User: The target is a TfoX N-terminal domain-containing protein from Hyphomicrobiales, and the binder is a 91-residue minibinder.

Target: MDAEGIRELFADILPVRVRRLFGGLGVYDGEMIFALVFKGDIYLKTSPATLEHFVAAGCRPFTYEARSRERALGYWSLPDAALDDTDTLRIWTNLAREAARQKASRLKPRGSRLRPPLP

Starting design: MSAEEVFKVFMDTVEKVVEEEMSDEKEQSQAYDFFFDFGIAAAHKHGGELKLSQLTEEAFLEFYEKNKDNYSPKMQELLERAGKRITASLQ

Predicted starting complex, target first:
């Protein structure tokens, strides 16, 4: 998906900025990156506090091949259902924006319940 | 060298140093995320195009100081040591 397609996809949620990044695209809320686009796939930023939602939904980490093995990074795939439903996309986008804001140590993981994202 | 090739050289260097400095898989995972974010910040200052000349100790320490509080004191020491080695290796 190209930059125009990405801006259109998010148009009902926020006016994203899209910039070239590492041979793909970075997707920004103002100056805050919250997603990557590589090889046509969208990957959302995660944090320790939000990661369980992505795991529970069966999302996959953004990986790259280095030194003959793959390494996971702190970005996980957008569920396909979100591409077809703006309300679902909004939920996942807000998780990614929260993760981008949570880089500071102020947010502690709790043993309390995590809420799964809506399908 | 293309931006994609610079990114690969950078991340290969990160992996080598992180594996040498850290044996714990959780620490390694945190380090990969941290240095990936450093690469993003460095590229961002120059229109999303990553260049080896941007991956300096000074750039790393600026990023490290803004972001280190997300990590335990032990992890802060590991990240600082690794980052200095990584940037030195790239120059």
């Amino acid at each position: 998906m190209d930059a125009e397609g990405i801006r259109e996809l998010f148009a009902d949620i926020l006016p994203v900025r899209v910039r070239r990044l590492f041979g793909g695209l970075g997707v920004y809320d103002g100056e805050m990156i919250f997603a990557l686009v590589f090889k046509g796939d969208i990957y959302l930023k995660t944090s320790p506090a939000t990661l369980e939602h992505f795991v529970a939904a069966g999302c996959r980490p953004f990986t790259y091949e280095a030194r003959s093995r793959e390494r996971a990074l702190g970005y996980w795939s957008l569920p396909d259902a979100a591409l077809d439903d703006t309300d679902t996309l909004r939920i996942w986008t807000n998780l990614a924006r929260e993760a981008a804001r949570q880089k500071a140590s102020r947010l502690k993981p709790r043993g309390s319940r995590l809420r799964p994202p809506l399908p | 060298m293309s931006a994609e090739e610079v990114f690969k050289v950078f991340m290969d260097t990160v992996e080598k140093v992180v594996e040498e400095e850290m044996s714990d898989e959780k620490e390694q995972s945190q380090a990969y995320d941290f240095f990936f974010d450093f690469g993003i910040a460095a590229a961002h200052k120059h229109g999303g195009e990553l260049k080896l000349s941007q991956l300096t100790e000074e750039a790393f320490l600026e990023f490290y100081e803004k972001n280190k509080d997300n990590y335990s004191p032990k992890m802060q020491e590991l990240l600082e040591r690794a980052g200095k080695r990584i940037t030195a290796s790239l120059q």

How does this design sit on the target?

Advisor: The structures and binding effects here are all computed predictions, not measurements. On binder helix 1, Phe7 and Met11 rest against target Phe22 and Tyr64, while Glu15 and Glu19 pair with target arginines. On helix 2, Phe36 lies among target Phe22, Leu36, Leu73 and Tyr75, Asp37 pairs with target Lys103, and Ile40 meets target Phe22 and Ile33.

User: Is the binder mutation Lys66Ala harmful or helpful?

Advisor: Neither, the predictions suggest. This helix 3 position makes no lasting target contact with either side chain. A salt bridge appears elsewhere, between binder Glu49 and target Arg20, without evident benefit.

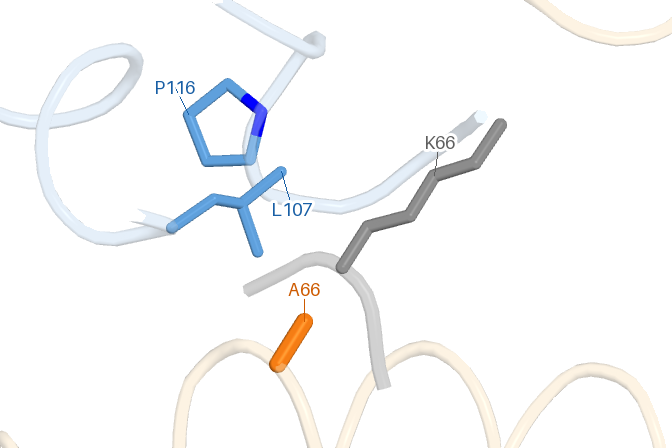
Lys66Ala, with the old side chain gray, the new one orange, and target Leu107 and Pro116 blue. Throughout, dashed lines are the polar contacts of just the one model drawn; the discussion ignores those that don't recur across predictions.

User: What happens to binding in the Asn70Gln mutant?

Advisor: It is predicted to stay put. On helix 3, Asn70 hydrogen-bonds to the backbone of target Ser105. The longer glutamine instead lies against target Arg106 and hydrogen-bonds to it, perhaps an even trade.

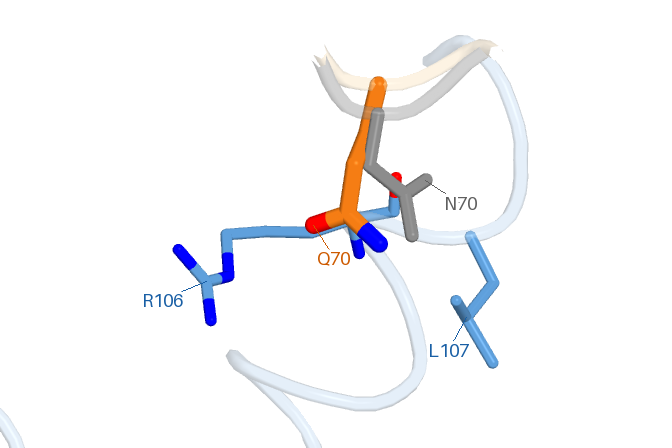
Asn70Gln with target Arg106 and Leu107, the old binder overlaid on the new pose.

User: Is His44Leu likely to gain or lose affinity?

Advisor: Likely neither; predicted affinity holds. Both residues, on helix 2, lean on target Arg19 and Tyr28, and the mutant adds a backbone hydrogen bond to that arginine. Binder Phe36 and Leu50 lose touch with target Phe22, which may offset it.

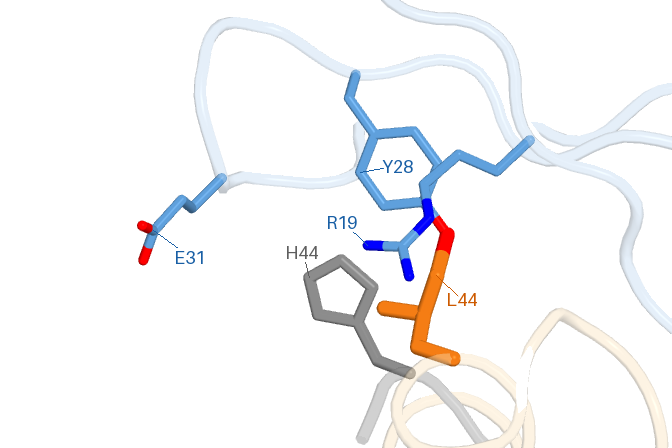
His44Leu with target Arg19, Tyr28 and Glu31.

User: Would Glu19Asp bind less well than the best design so far?

Advisor: No, it is expected to bind about as well. Glu19 forms salt bridges with target Arg69 and Arg71, and aspartate with Arg67 and Arg71. The arginine cluster seems to accommodate either length.

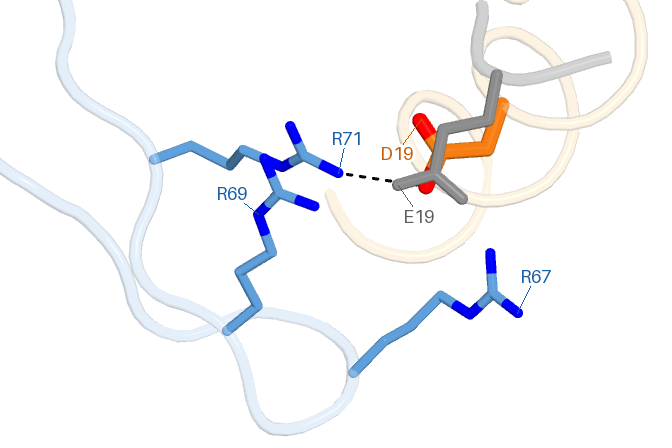
Glu19Asp with target Arg67, Arg69 and Arg71.

User: Does Asp37Gln improve on the best design so far?

Advisor: No, computed binding is on a par. Neutral glutamine gives up the salt bridge to target Lys103 and finds no stable partner. A new bridge from binder Asp33 to target Lys45 may compensate.

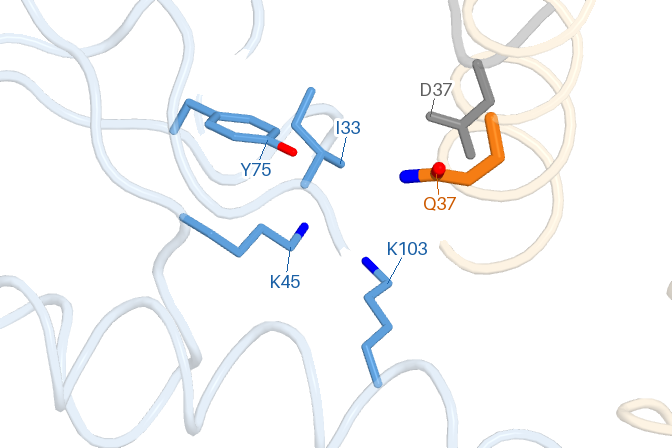
Asp37Gln with target Ile33, Lys45, Tyr75 and Lys103.

User: Does Leu50Ile help or harm?

Advisor: Neither, by the predictions. This binder loop residue covers target Phe22 in both forms, as suits two similar hydrophobic side chains, although binder Phe36 and Ile40 slip off that ring.

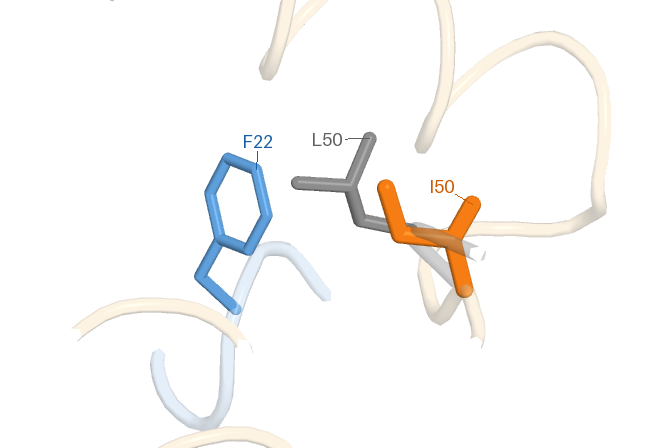
Leu50Ile with target Phe22.

User: What does Phe36Val do to binding?

Advisor: Modelled binding stays about level. The ring reaches target Phe22, Leu36, Leu73 and Tyr75, whereas valine only grazes Leu73. New contacts may make up the difference: binder Phe7 meets target Leu73, and binder Gly47 makes a backbone hydrogen bond to target Arg20.

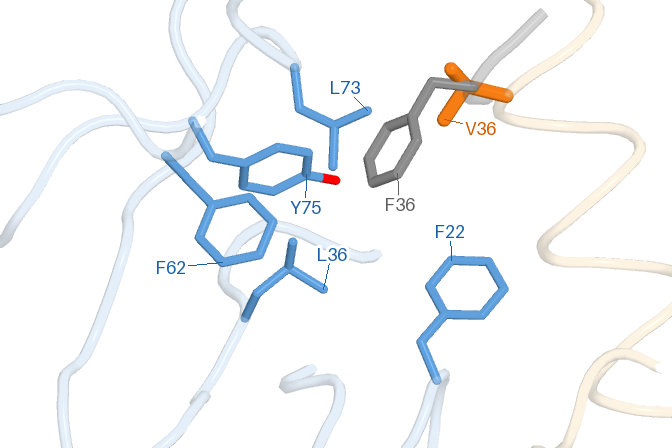
Phe36Val with target Phe22, Leu36, Phe62, Leu73 and Tyr75.

User: Assess whether Phe36Leu gains or loses affinity.

Advisor: Affinity is predicted to hold. Leucine keeps target Leu73 and Tyr75 while giving up target Phe22 and Leu36, so partial hydrophobic coverage apparently suffices here.

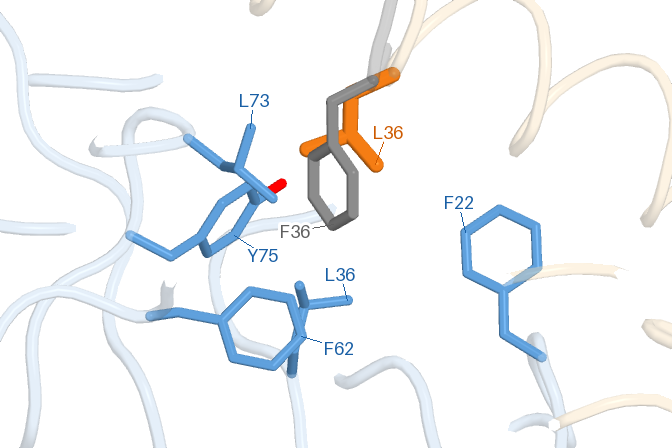
Phe36Leu with target Phe22, Leu36, Phe62, Leu73 and Tyr75.

User: Would Asn70Glu weaken binding?

Advisor: No, predicted binding is much the same, and the starting design remains the best so far. Glutamate loses the hydrogen bond to target Ser105 and merely brushes target Arg106 and Leu107, suggesting that the bond contributes little.

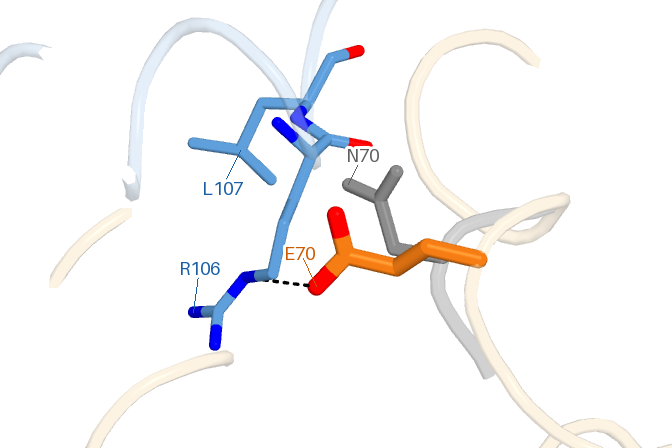
Asn70Glu with target Arg106 and Leu107, the old binder overlaid on the new pose.

User: Compared with the best design so far, does Glu49Asp improve binding?

Advisor: Yes, predicted binding improves, and the mutation is carried forward. Glu49, in a binder loop, has no persistent partner. Aspartate forms a salt bridge with target Arg20, which also gains a backbone hydrogen bond from binder Gly47. Each kind of contact appears separately in an earlier mutant without a gain, so the shorter acid may help by allowing both together.

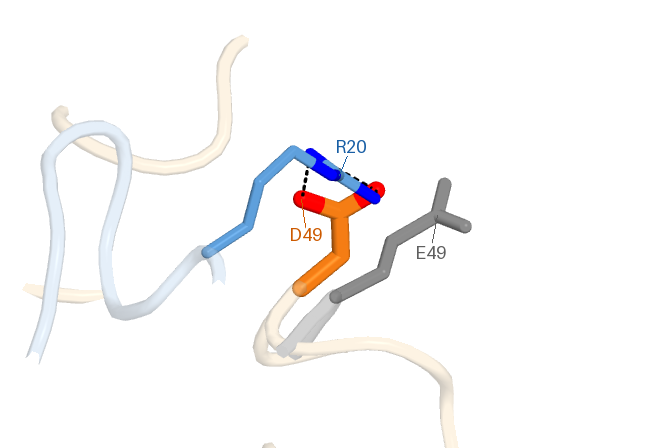
Glu49Asp with target Arg20.

User: On that new background, is Phe36Gln harmful or helpful?

Advisor: Harmful, according to the predictions. Of the ring's target partners only Leu73 remains, and binder Asp49 loses its bridge to target Arg20. A polar amide probably suits this oily patch less than leucine or valine does.

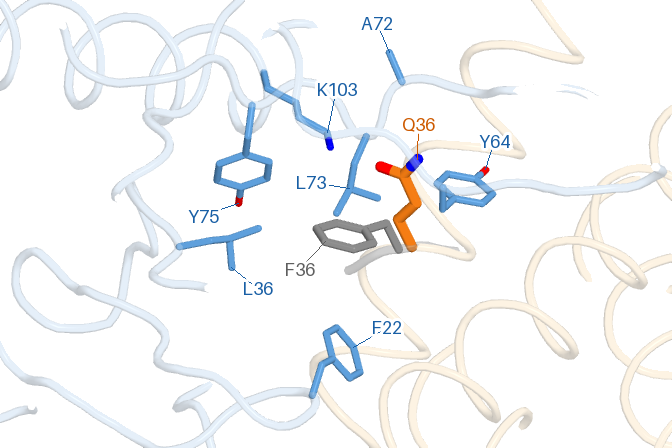
Phe36Gln with target residues including Phe22, Leu36, Leu73 and Tyr75.

User: What happens to binding with Asp37Val?

Advisor: It is expected to go down. The bridge to target Lys103 gives way to a glancing contact with target Tyr75, the binder shifts, and its Phe36 leaves that tyrosine. Since glutamine loses the same bridge harmlessly, the cause may be valine's branched, nonpolar side chain and the altered pose.

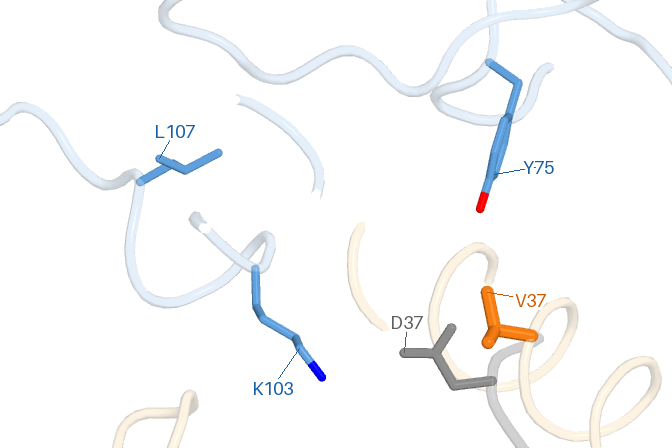
Asp37Val with target Tyr75, Lys103 and Leu107.

User: Is Glu19Lys likely to gain affinity or lose it?

Advisor: Likely neither; computed affinity holds. Salt bridges to target Arg67, Arg69 and Arg71 vanish, leaving a positive charge near the latter two. That would ordinarily be unfavorable, so the contacts do not explain this result.

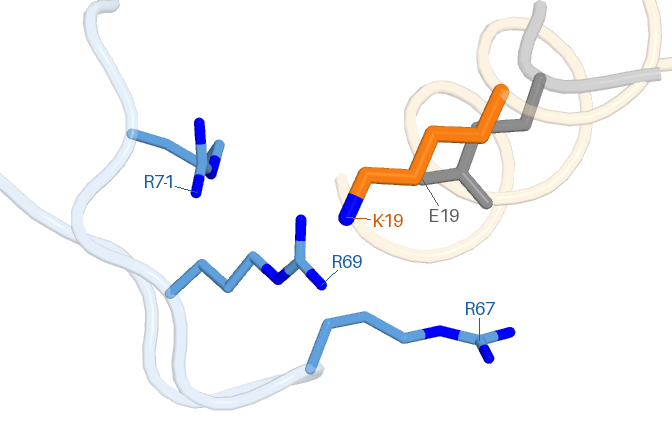
Glu19Lys with target Arg67, Arg69 and Arg71.

User: Would Ile40Trp bind less well than the best design so far?

Advisor: Yes, it is predicted to bind far less well. Ile40 fits against target Leu21, Phe22 and Ile33. Tryptophan keeps these and adds target Leu25, Gly26 and Leu36, plus a backbone hydrogen bond to target Tyr28. However, binder Phe36 and Ala43 lose target Phe22, and binder His44 loses its hydrogen bond to Tyr28. The bulky ring probably crowds its neighbors out of place.

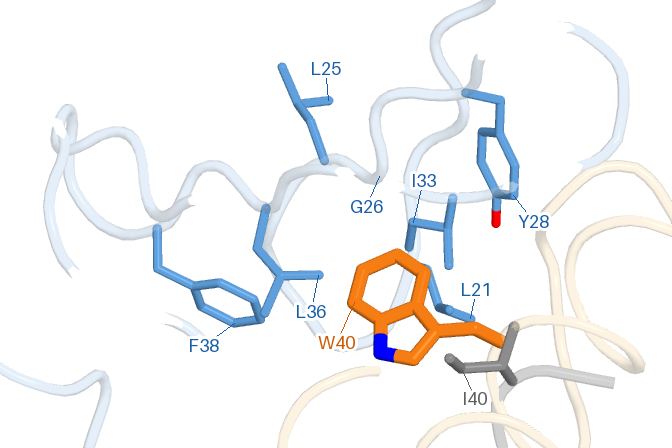
Ile40Trp with target residues including Leu21, Leu25, Tyr28 and Ile33.

User: Does Asp33Ile bind better than the best design so far?

Advisor: Yes, predicted binding is far better, and the mutation is kept alongside Glu49Asp. On helix 2, Asp33 only skims target Lys103 and Arg106, whereas isoleucine settles onto target Leu73 and Gly74. This plausibly extends the hydrophobic interface while removing a poorly paired charge. The pose also shifts, with binder Asp12 replacing Glu15 as a hydrogen-bond partner of target Tyr64.

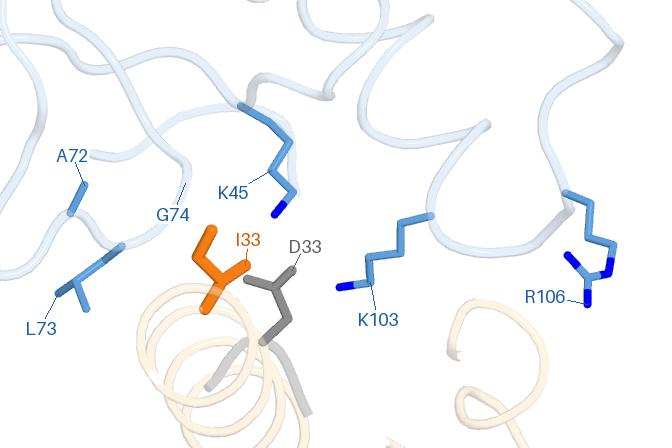
Asp33Ile with target residues including Leu73, Gly74, Lys103 and Arg106.

User: Is adding Glu15Val harmful or helpful?

Advisor: Helpful, the predictions indicate, so it too is kept. On helix 1, Glu15 touches target Ala66 and holds target Arg67 through a salt bridge and a hydrogen bond to its backbone. Valine nestles against target Tyr64, Ala66 and Arg71. Binder Phe7 and Lys8 also gain contacts with that tyrosine, and binder Glu19 takes over the Arg67 bridge. Closer nonpolar packing seems to outweigh the lost polar contacts, including those from binder Glu25 and Gln28 to target arginines.

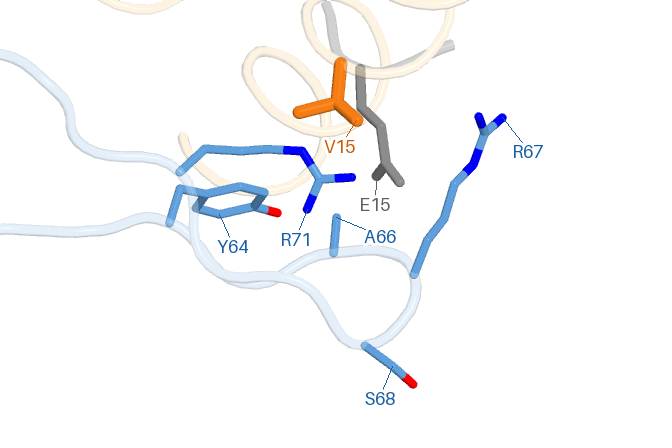
Glu15Val with target Tyr64, Ala66, Arg67, Ser68 and Arg71.

User: How does binding respond to Phe36Ala?

Advisor: It is predicted to fall. In this design the ring spans target Phe22, Leu36, Phe62, Leu73 and Tyr75, while alanine reaches only Leu73. A methyl group probably leaves too much space unfilled, though the tolerated valine and leucine belong to a different background.

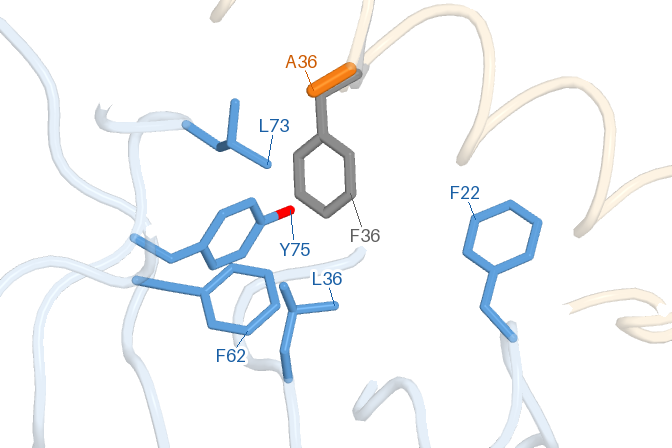
Phe36Ala with target Phe22, Leu36, Phe62, Leu73 and Tyr75.

User: Should Asn67Arg gain or lose affinity?

Advisor: Probably neither; modelled affinity holds. Both side chains, on helix 3, make only faint contact with target Lys103, so the added length and charge seem to matter little.

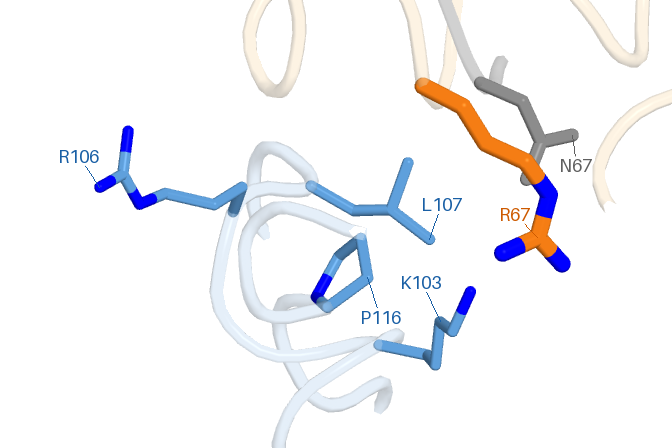
Asn67Arg with target Lys103, Arg106, Leu107 and Pro116.

User: Which design is best overall?

Advisor: It is Glu15Val/Asp33Ile/Glu49Asp, which is predicted to bind far better than the starting design and has a confidently modelled interface.

Final design: MSAEEVFKVFMDTVVKVVEEEMSDEKEQSQAYIFFFDFGIAAAHKHGGDLKLSQLTEEAFLEFYEKNKDNYSPKMQELLERAGKRITASLQ

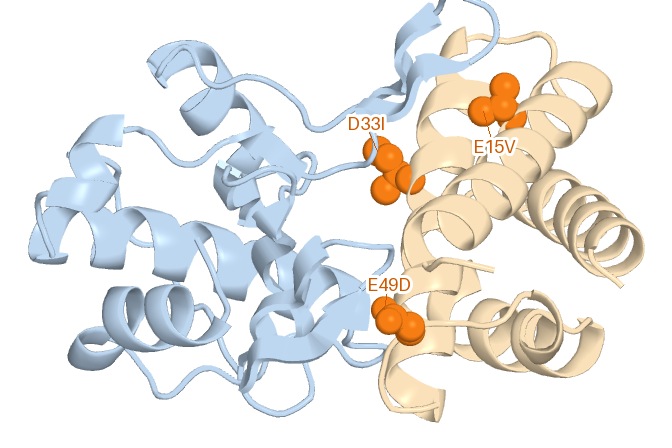
The final complex, with the target pale blue, the binder pale orange, and side chains that differ from the start as orange spheres.

User: What does this target want from a binder?

Advisor: The predictions favor a hydrophobic face across binder helices 1 and 2. On helix 2, that means isoleucine at 33 against target Leu73 and Gly74, a substantial nonpolar residue at 36, and a moderately sized one such as isoleucine at 40 against target Phe22 and Ile33. On helix 1, Phe7, Met11 and Val15 gather around target Tyr64. In the binder loop, they favor a short acid at 49 facing target Arg20.

They disfavor tryptophan at binder position 40 most strongly, and also glutamine or alanine at 36 and valine at 37, where the retained aspartate ends up paired with target Lys45. The substitutions at binder positions 19, 44 and 50 and along helix 3 make little predicted difference. Overall, well-fitted nonpolar packing appears to count for more than extra bulk or most individual salt bridges.